Minibinder variants against a Myroides Ig-like protein

A glutamate near the target's C-terminus stood out at this site, meeting the starting binder through both backbone and side-chain contacts. The target was a bacterial Ig-like domain-containing protein from Myroides, and its partner a 91-residue minibinder. All structures and binding outcomes here were computed predictions, and none was measured.

Target sequence: MNKKITLPVMAALALMMAGCPKAKEPEVQEEVIEEVVTEAPKEKESLEKVSNEVTLVLDQVAFDKVPESIHLTITNQSASDINTGSDYTISVLKGDSWELMDMEGIGFDRMIHPIGPGEGVGFDINLFTKELKYEKGTYKITKQLGNDSGSFTKEVEFVIK

Starting binder: LEEKIVKAFNKFLDNSPGDPKRKEAIREGFKKDLGNPDNKEIEKISDTYLLVSVRVKLANGERILFVFLFKWDKDEKEYVAVGFSPEPLPQ

The two are predicted to dock like this:
Amino acid sequence: MNKKITLPVMAALALMMAGCPKAKEPEVQEEVIEEVVTEAPKEKESLEKVSNEVTLVLDQVAFDKVPESIHLTITNQSASDINTGSDYTISVLKGDSWELMDMEGIGFDRMIHPIGPGEGVGFDINLFTKELKYEKGTYKITKQLGNDSGSFTKEVEFVIK
Amino acid sequence: LEEKIVKAFNKFLDNSPGDPKRKEAIREGFKKDLGNPDNKEIEKISDTYLLVSVRVKLANGERILFVFLFKWDKDEKEYVAVGFSPEPLPQ
């Protein structure tokens, strides 16, 4: 099993911040800010840095029995535009290794979902319980994301108890 | 065990975006409520995985249920959050 030294790339705090909705306060008095210079030097972020600033959050991570779907939120906290498709893979933990669940014959639409800086996109992750057998265990959902520089994957795990 | 969970949570929070004052309130609340048996549940899923739930009350009165799936990293000897689902709770 290949291990990388990876900081835990965790869920965007956007879900935690929703617990106290900040009214859209017009915090800006507008009267003083006359020289809003938006000129920022734009350096392309490395794909590795972008990947570390993208987070995947599930609405639930532990189940007593397999659900039909799980809601996934992907949040882009990088300074770069990224995109992802509707497709994903599911793997089950067998011993110390991940085994890809056989999703042959399962089709995904061809839509491209852009995610701009500071934005998030939600997906209902169908677990295909009619086609796939889920037992007690640990599972992961893998999404491929990218930009014009290349692609990377992100993963999030859940358990069926 | 609580010290390792707090360390993992703090790393999770340090890598999360958000208002620094709100994050500090969350950090303090999580540590406090993890120390209270009435506000937490820790379930060992396997030798490698913990499922941790903490009912956190922030100083402003806000209540949040944090549910984490933590994975033990044998090389770093620490837990890493690999799954997370927050749930606002009624006041």
């Amino acid at each position: 099993m290949n291990k990388k030294i990876t900081l835990p790339v965790m869920a965007a705090l956007a879900l935690m911040m929703a617990g106290c909705p900040k009214a859209k306060e017009p915090e800006v008095q507008e009267e003083v800010i006359e020289e809003v210079v938006t000129e920022a030097p734009k350096e392309k972020e490395s794909l590795e840095k972008v990947s570390n600033e993208v987070t995947l959050v599930l609405d639930q991570v532990a189940f007593d029995k397999v659900p039909e779907s799980i809601h996934l939120t992907i949040t882009n906290q990088s300074a770069s535009d990224i995109n992802t498709g509707s497709d994903y893979t599911i793997s089950v933990l067998k011993g110390d290794s991940w085994e890809l669940m056989d999703m042959e014959g399962i089709g995904f639409d061809r839509m491209i979902h852009p995610i701009g800086p500071g934005e998030g996109v939600g997906f209902d992750i169908n677990l295909f319980t009619k086609e796939l057998k889920y037992e007690k265990g640990t599972y992961k959902i893998t999404k491929q994301l990218g930009n014009d520089s290349g692609s990377f994957t992100k993963e999030v795990e859940f358990v069926i108890k | 065990l609580e010290e390792k969970i707090v360390k993992a949570f703090n790393k999770f929070l340090d890598n999360s975006p958000g208002d620094p004052k709100r994050k500090e309130a969350i950090r303090e609340g999580f540590k406090k409520d993890l120390g209270n048996p009435d506000n937490k549940e820790i379930e060992k899923i396997s030798d490698t995985y913990l499922l941790v739930s903490v009912r956190v009350k922030l100083a402003n009165g806000e209540r949040i249920l944090f549910v984490f799936l933590f994975k033990w990293d044998k090389d770093e000897k620490e837990y890493v959050a690999v799954g997370f689902s927050p749930e606002p709770l009624p006041q």

That glutamate, target Glu157, paired its backbone with binder Val82 and hydrogen-bonded to binder Tyr49. The starting design served as the first lead. Below, residues belong to the binder unless marked as the target's.

Step 1. With glycine in place of Pro86, the binder was predicted to be about equivalent to the current lead, which stayed. This strand 4 proline had grazed target Leu15 and Val57, whereas glycine grazed target Ala12. Such light contacts probably left little to lose.

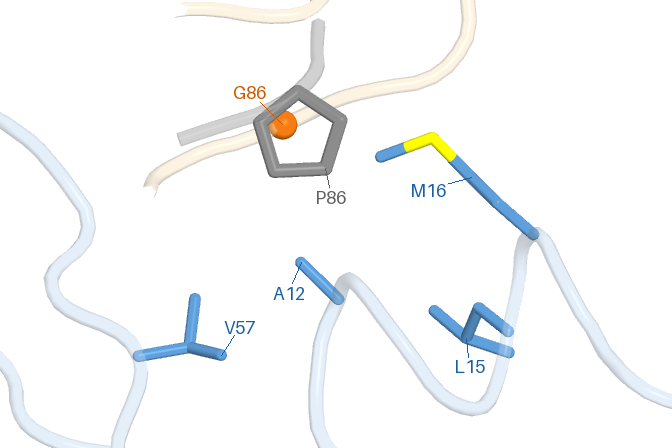
Glycine (orange) in place of Pro86 (gray), with target Ala12, Leu15, Met16 and Val57 in blue. These views use one predicted model apiece and draw its polar contacts as dashes; some don't hold up in repeat predictions, and the text doesn't count them.

Step 2. Once isoleucine stood in place of Ser85, the modelled grip was far looser than the current lead's. The strand 4 serine had rested against target Gln60 and Val61. Isoleucine also reached target Asp59, but the binder shifted, suggesting that a bulky, branched side chain fitted poorly.

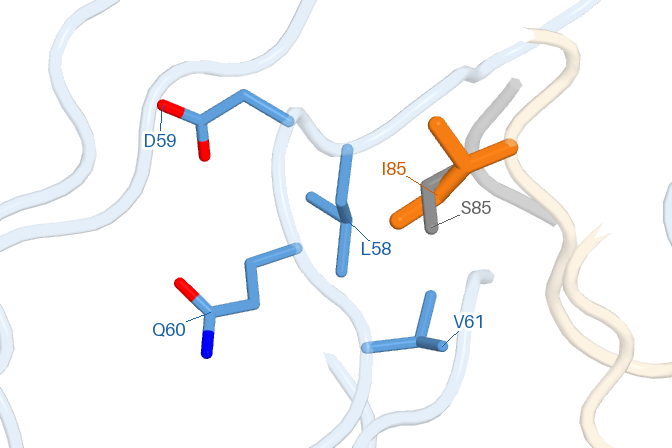
Isoleucine in place of Ser85, with target Asp59, Gln60 and Val61.

Step 3. Predicted binding with alanine in place of Lys23 and tryptophan in place of Glu43 was weaker than for the current lead. Position 23, on helix 2, made no lasting contact either way. On strand 1, tryptophan only brushed target Lys161, where glutamate had formed a salt bridge. Losing that charge pair was a plausible cause, though not an isolated one.

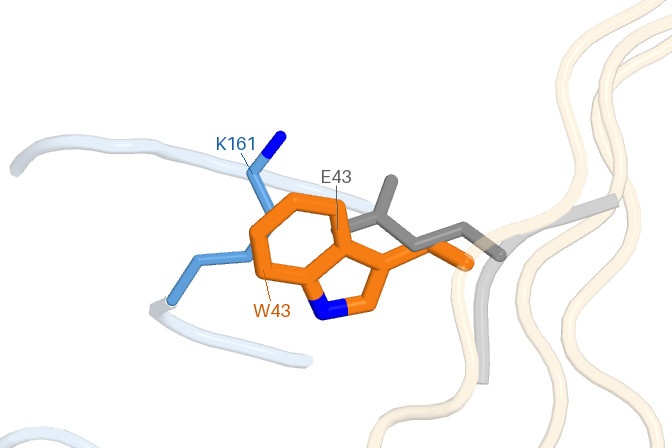
Tryptophan in place of Glu43, with target Lys161.

Step 4. Compared with the current lead, the binder carrying phenylalanine in place of Arg22 and leucine in place of Ala81 lost predicted affinity. Neither original residue had engaged the target steadily, nor did the leucine. Phenylalanine on helix 2 met target Ala12 and Met16, but the binder moved. Phe12 and Phe84 left target Met16, and Val82 lost its backbone bond to target Glu157, perhaps outweighing the new packing.

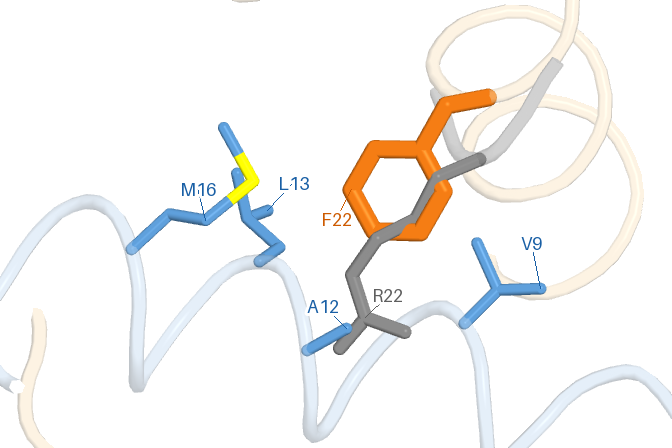
Phenylalanine in place of Arg22, with target Ala12 and Met16, the old binder overlaid on the new pose.

Step 5. The variant with aspartate in place of both Leu51 and Val82 was computed to bind far less strongly than the current lead. Leu51 on strand 2 had contacted target Ala62, and Val82 on strand 4 had lain against target Glu157. No reliable binding arrangement emerged. Burying two charges, one beside a glutamate, was probably costly.

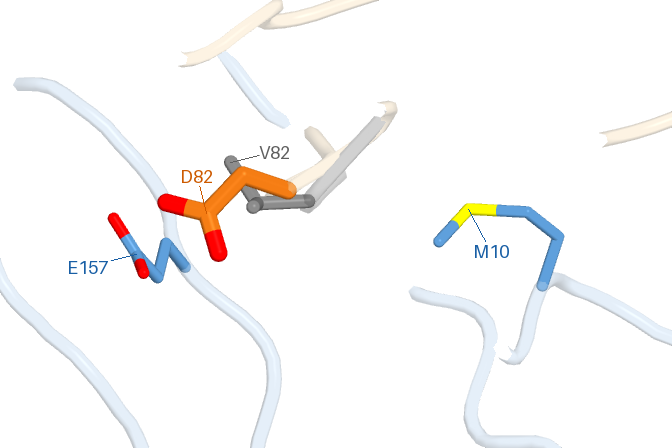
Aspartate in place of Val82, overlaid on the earlier pose, with target Met10 and Glu157.

Step 6. With threonine in place of Ile26 and alanine in place of Tyr49, the binder was predicted to be inferior to the current lead. Position 26 on helix 2 let go of target Met16. Strand 2 lost the tyrosine's hydrogen bond and its packing against target Leu93, Thr138 and Glu157. A new salt bridge from Lys71 to target Glu157 apparently could not compensate.

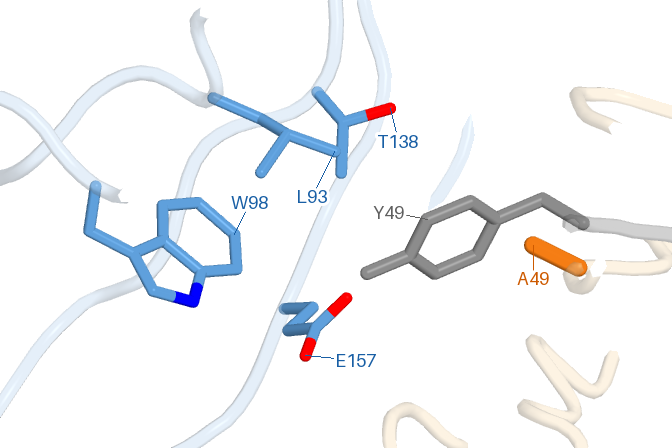
Alanine in place of Tyr49, with target Leu93, Trp98, Thr138 and Glu157.

Step 7. Once methionine stood in place of Phe12 and phenylalanine in place of Gly83, the expected grip was far looser than the current lead's. Phe12 on helix 1 had leaned on target Met16, while Gly83 on strand 4 had skimmed target Val61, Val156 and Glu157. The variant could not be placed reliably, possibly because a ring found no room at position 83.

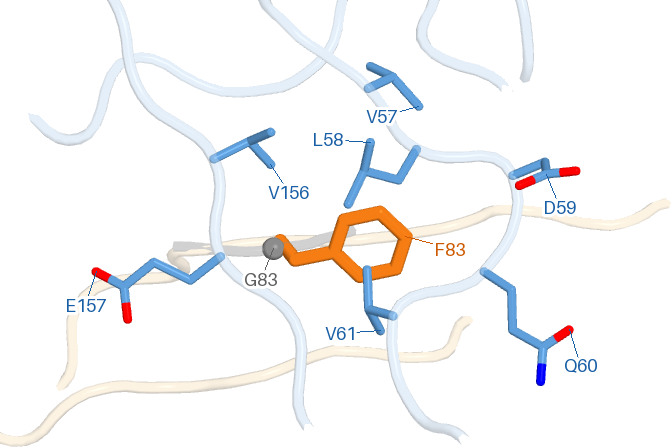
Phenylalanine in place of Gly83, overlaid on the earlier pose, with target Val61, Val156 and Glu157.

Step 8. Computed binding with arginine in place of Lys71 and tryptophan in place of Val80 was about level with the current lead, which was retained. Arginine on strand 3, like lysine, only grazed target Glu157. Tryptophan reached target Leu7 from a previously idle position, but the binder shifted, parting Phe12 from target Met16 and Phe84 from target Val57. Gains and losses may have cancelled.

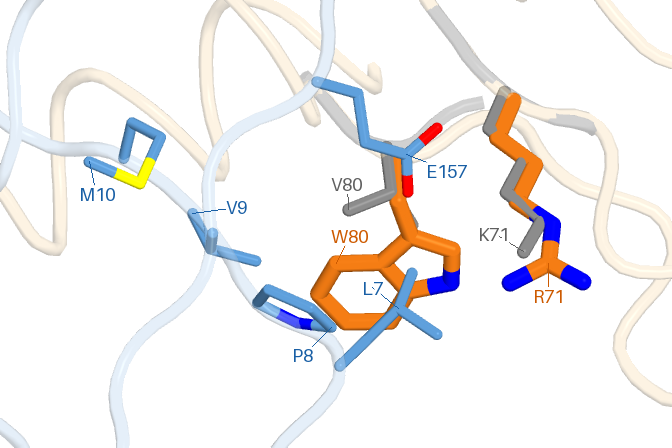
Arginine in place of Lys71 and tryptophan in place of Val80, with target Leu7 and Glu157.

Step 9. Against the current lead, the binder carrying tryptophan in place of Ser16 and glutamate in place of Ile64 showed little change in predicted affinity and was set aside. Neither position had held a steady contact. Tryptophan on helix 1 now covered target Thr55 and Val57, and glutamate brushed target Val9. The binder moved, however, and Phe12 and Phe84 left target Met16.

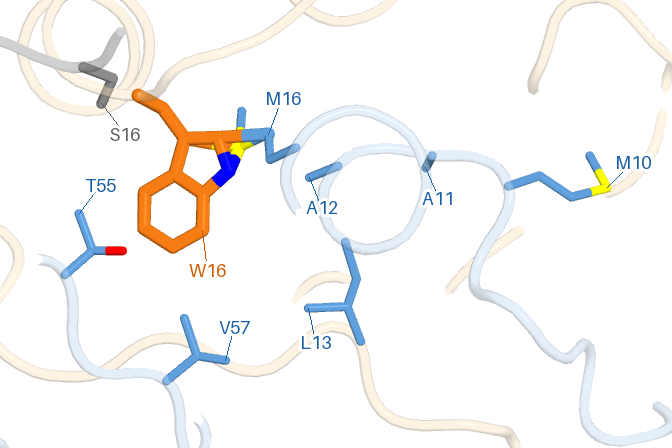
Tryptophan in place of Ser16, with target Met16, Thr55 and Val57.

Step 10. The variant with methionine in place of Phe12 and valine in place of Glu62 was modelled to bind about as strongly as the current lead, still the starting design. Neither new residue engaged the target. In a shifted pose, positions 12 and 84 lost target Met16, while Pro86 and Pro88 gained target Leu13 and Val9, respectively. This tolerance pointed to position 83 as the trouble in step 7.

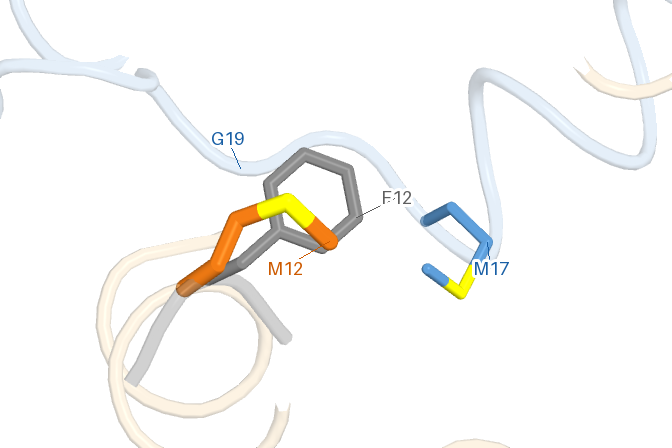
Methionine in place of Phe12, with target Met17 and Gly19, the old binder overlaid on the new pose.

Step 11. With arginine in place of Lys71 and alanine in place of Ser85, the binder was predicted to be superior and became the current lead. Position 71 went from a glancing contact to a salt bridge with target Glu157. Alanine kept serine's contacts with target Gln60 and Val61, and neighbouring Phe84 gained a backbone hydrogen bond to target Leu58, although Phe12 left target Met16. A small side chain may have eased strand pairing, but neither mutation was tested alone.

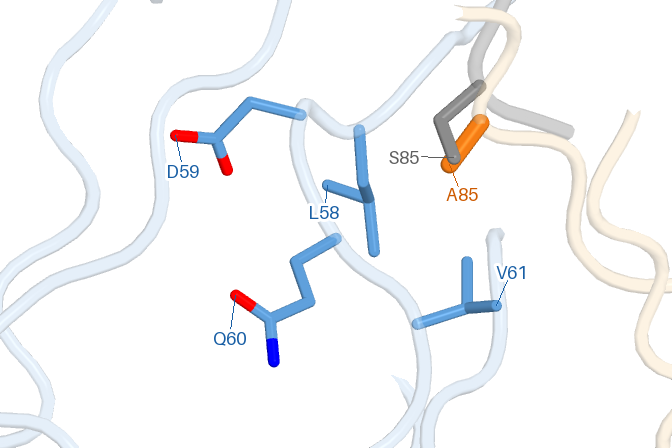
Alanine in place of Ser85, with target Leu58, Gln60 and Val61.

Step 12. Once alanine stood in place of Ser16 and valine in place of Phe84, the modelled grip was tighter than the current lead's, and both mutations were kept. Valine, which suits strands, gave up target Met16 but retained target Val57 and the backbone bond to target Leu58. Alanine, unlike serine, lightly touched target Met17, Thr55 and Gln77. Phe12, Pro17 and Val67 gained target Thr55, Thr75 and Val61, respectively, suggesting closer seating.

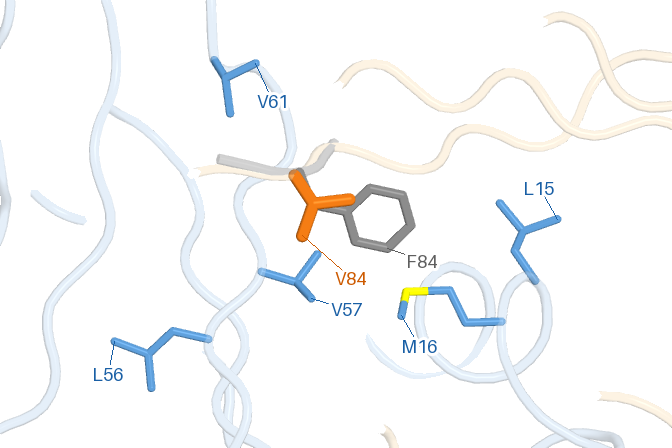
Valine in place of Phe84, with target Met16, Val57 and Val61.

Step 13. Predicted binding with glutamine in place of Ile26 was roughly level with the current lead, which stayed. Isoleucine had rested on target Met16, whereas glutamine only skimmed target Leu15. Pro17 picked up target Met16, perhaps making good the loss.

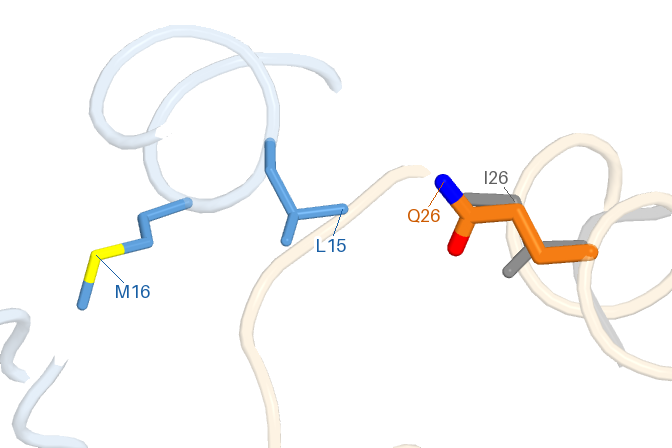
Glutamine in place of Ile26, with target Leu15 and Met16.

Step 14. Relative to the current lead, the binder carrying tyrosine in place of Gly83 showed a large loss of computed affinity. Glycine had lain lightly against target Val61, Val156 and Glu157, and tyrosine gave no dependable complex. Between the backbone bonds of Val82 and Val84, a ring would probably have wedged the partners apart, consistent with step 7.

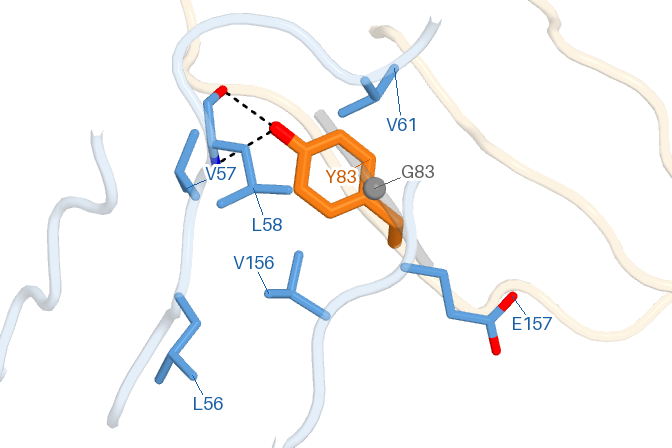
Tyrosine in place of Gly83, overlaid on the earlier pose, with target Val61, Val156 and Glu157.

Step 15. The variant with valine in place of Pro17 was predicted to bind more strongly than the current lead and replaced it. This loop position exchanged target Met17, Thr75 and Gln77 for hydrophobic contact with target Leu15. Nearby, Asn15 settled against target Asn52 and Glu53, hydrogen-bonding to the former's backbone. Removing proline's constraint may have let the end of helix 1 adjust.

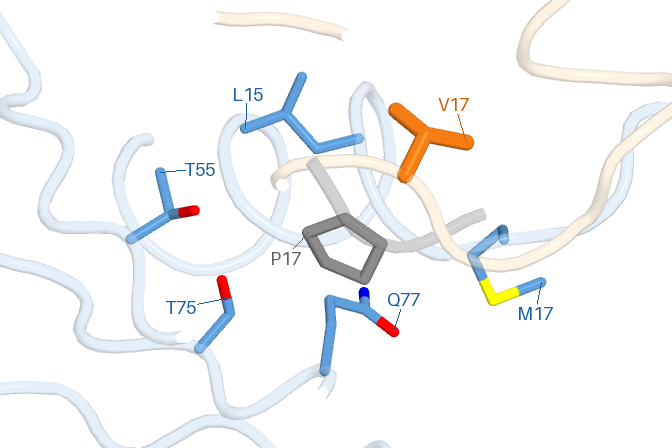
Valine in place of Pro17, with target Leu15, Met17, Thr75 and Gln77.

Step 16. With tyrosine in place of Arg22 and glutamine in place of Glu43, the binder was predicted to be inferior to the current lead. Arginine had contacted target Met17 and hydrogen-bonded to the backbone of target Ala14, while tyrosine lay against target Leu15 and Met16. Glutamine reduced the salt bridge with target Lys161 to a hydrogen bond. The binder shifted and Asn15 lost its contacts. Either mutation could have been responsible.

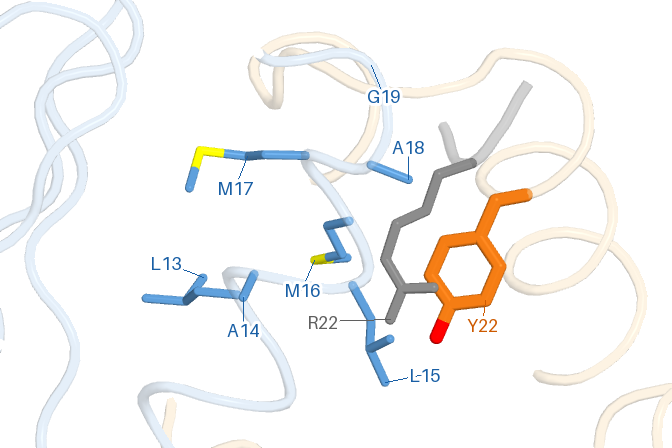
Tyrosine in place of Arg22, with target Ala14, Leu15, Met16 and Met17.

The best design was that of step 15, predicted to bind far better than the start. It carried Ala16, Val17, Arg71, Val84 and Ala85.

Final binder: LEEKIVKAFNKFLDNAVGDPKRKEAIREGFKKDLGNPDNKEIEKISDTYLLVSVRVKLANGERILFVFLFRWDKDEKEYVAVGVAPEPLPQ

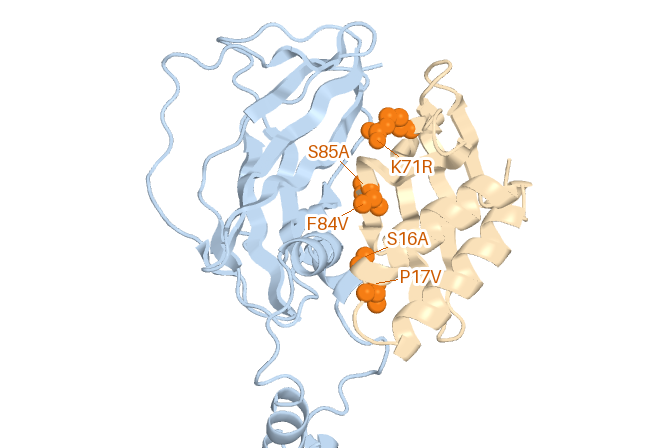
The final complex, with the target pale blue, the binder pale orange and side chains differing from the start as orange spheres.

The predictions favored a binder whose strand 4 paired with the target backbone, Val82 with target Glu157 and Val84 with target Leu58, alongside glycine at 83 and a small residue at 85. Around target Glu157 they favored aromatic Tyr49, hydrophobic Leu69 and positive Arg71. Nonpolar Leu51 and Val67 covered target Ala62 and Val61, and acidic Glu43 faced target Lys161. On the helical side, the preferred design set Val17 against target Leu15, with Asn15 and Arg22 hydrogen-bonding to the target backbone. The predictions most disfavored rings at 83, isoleucine at 85 and paired aspartates at 51 and 82. Variants that removed the charge at 43 or put an aromatic residue at 22 also fared worse, though each carried a second mutation.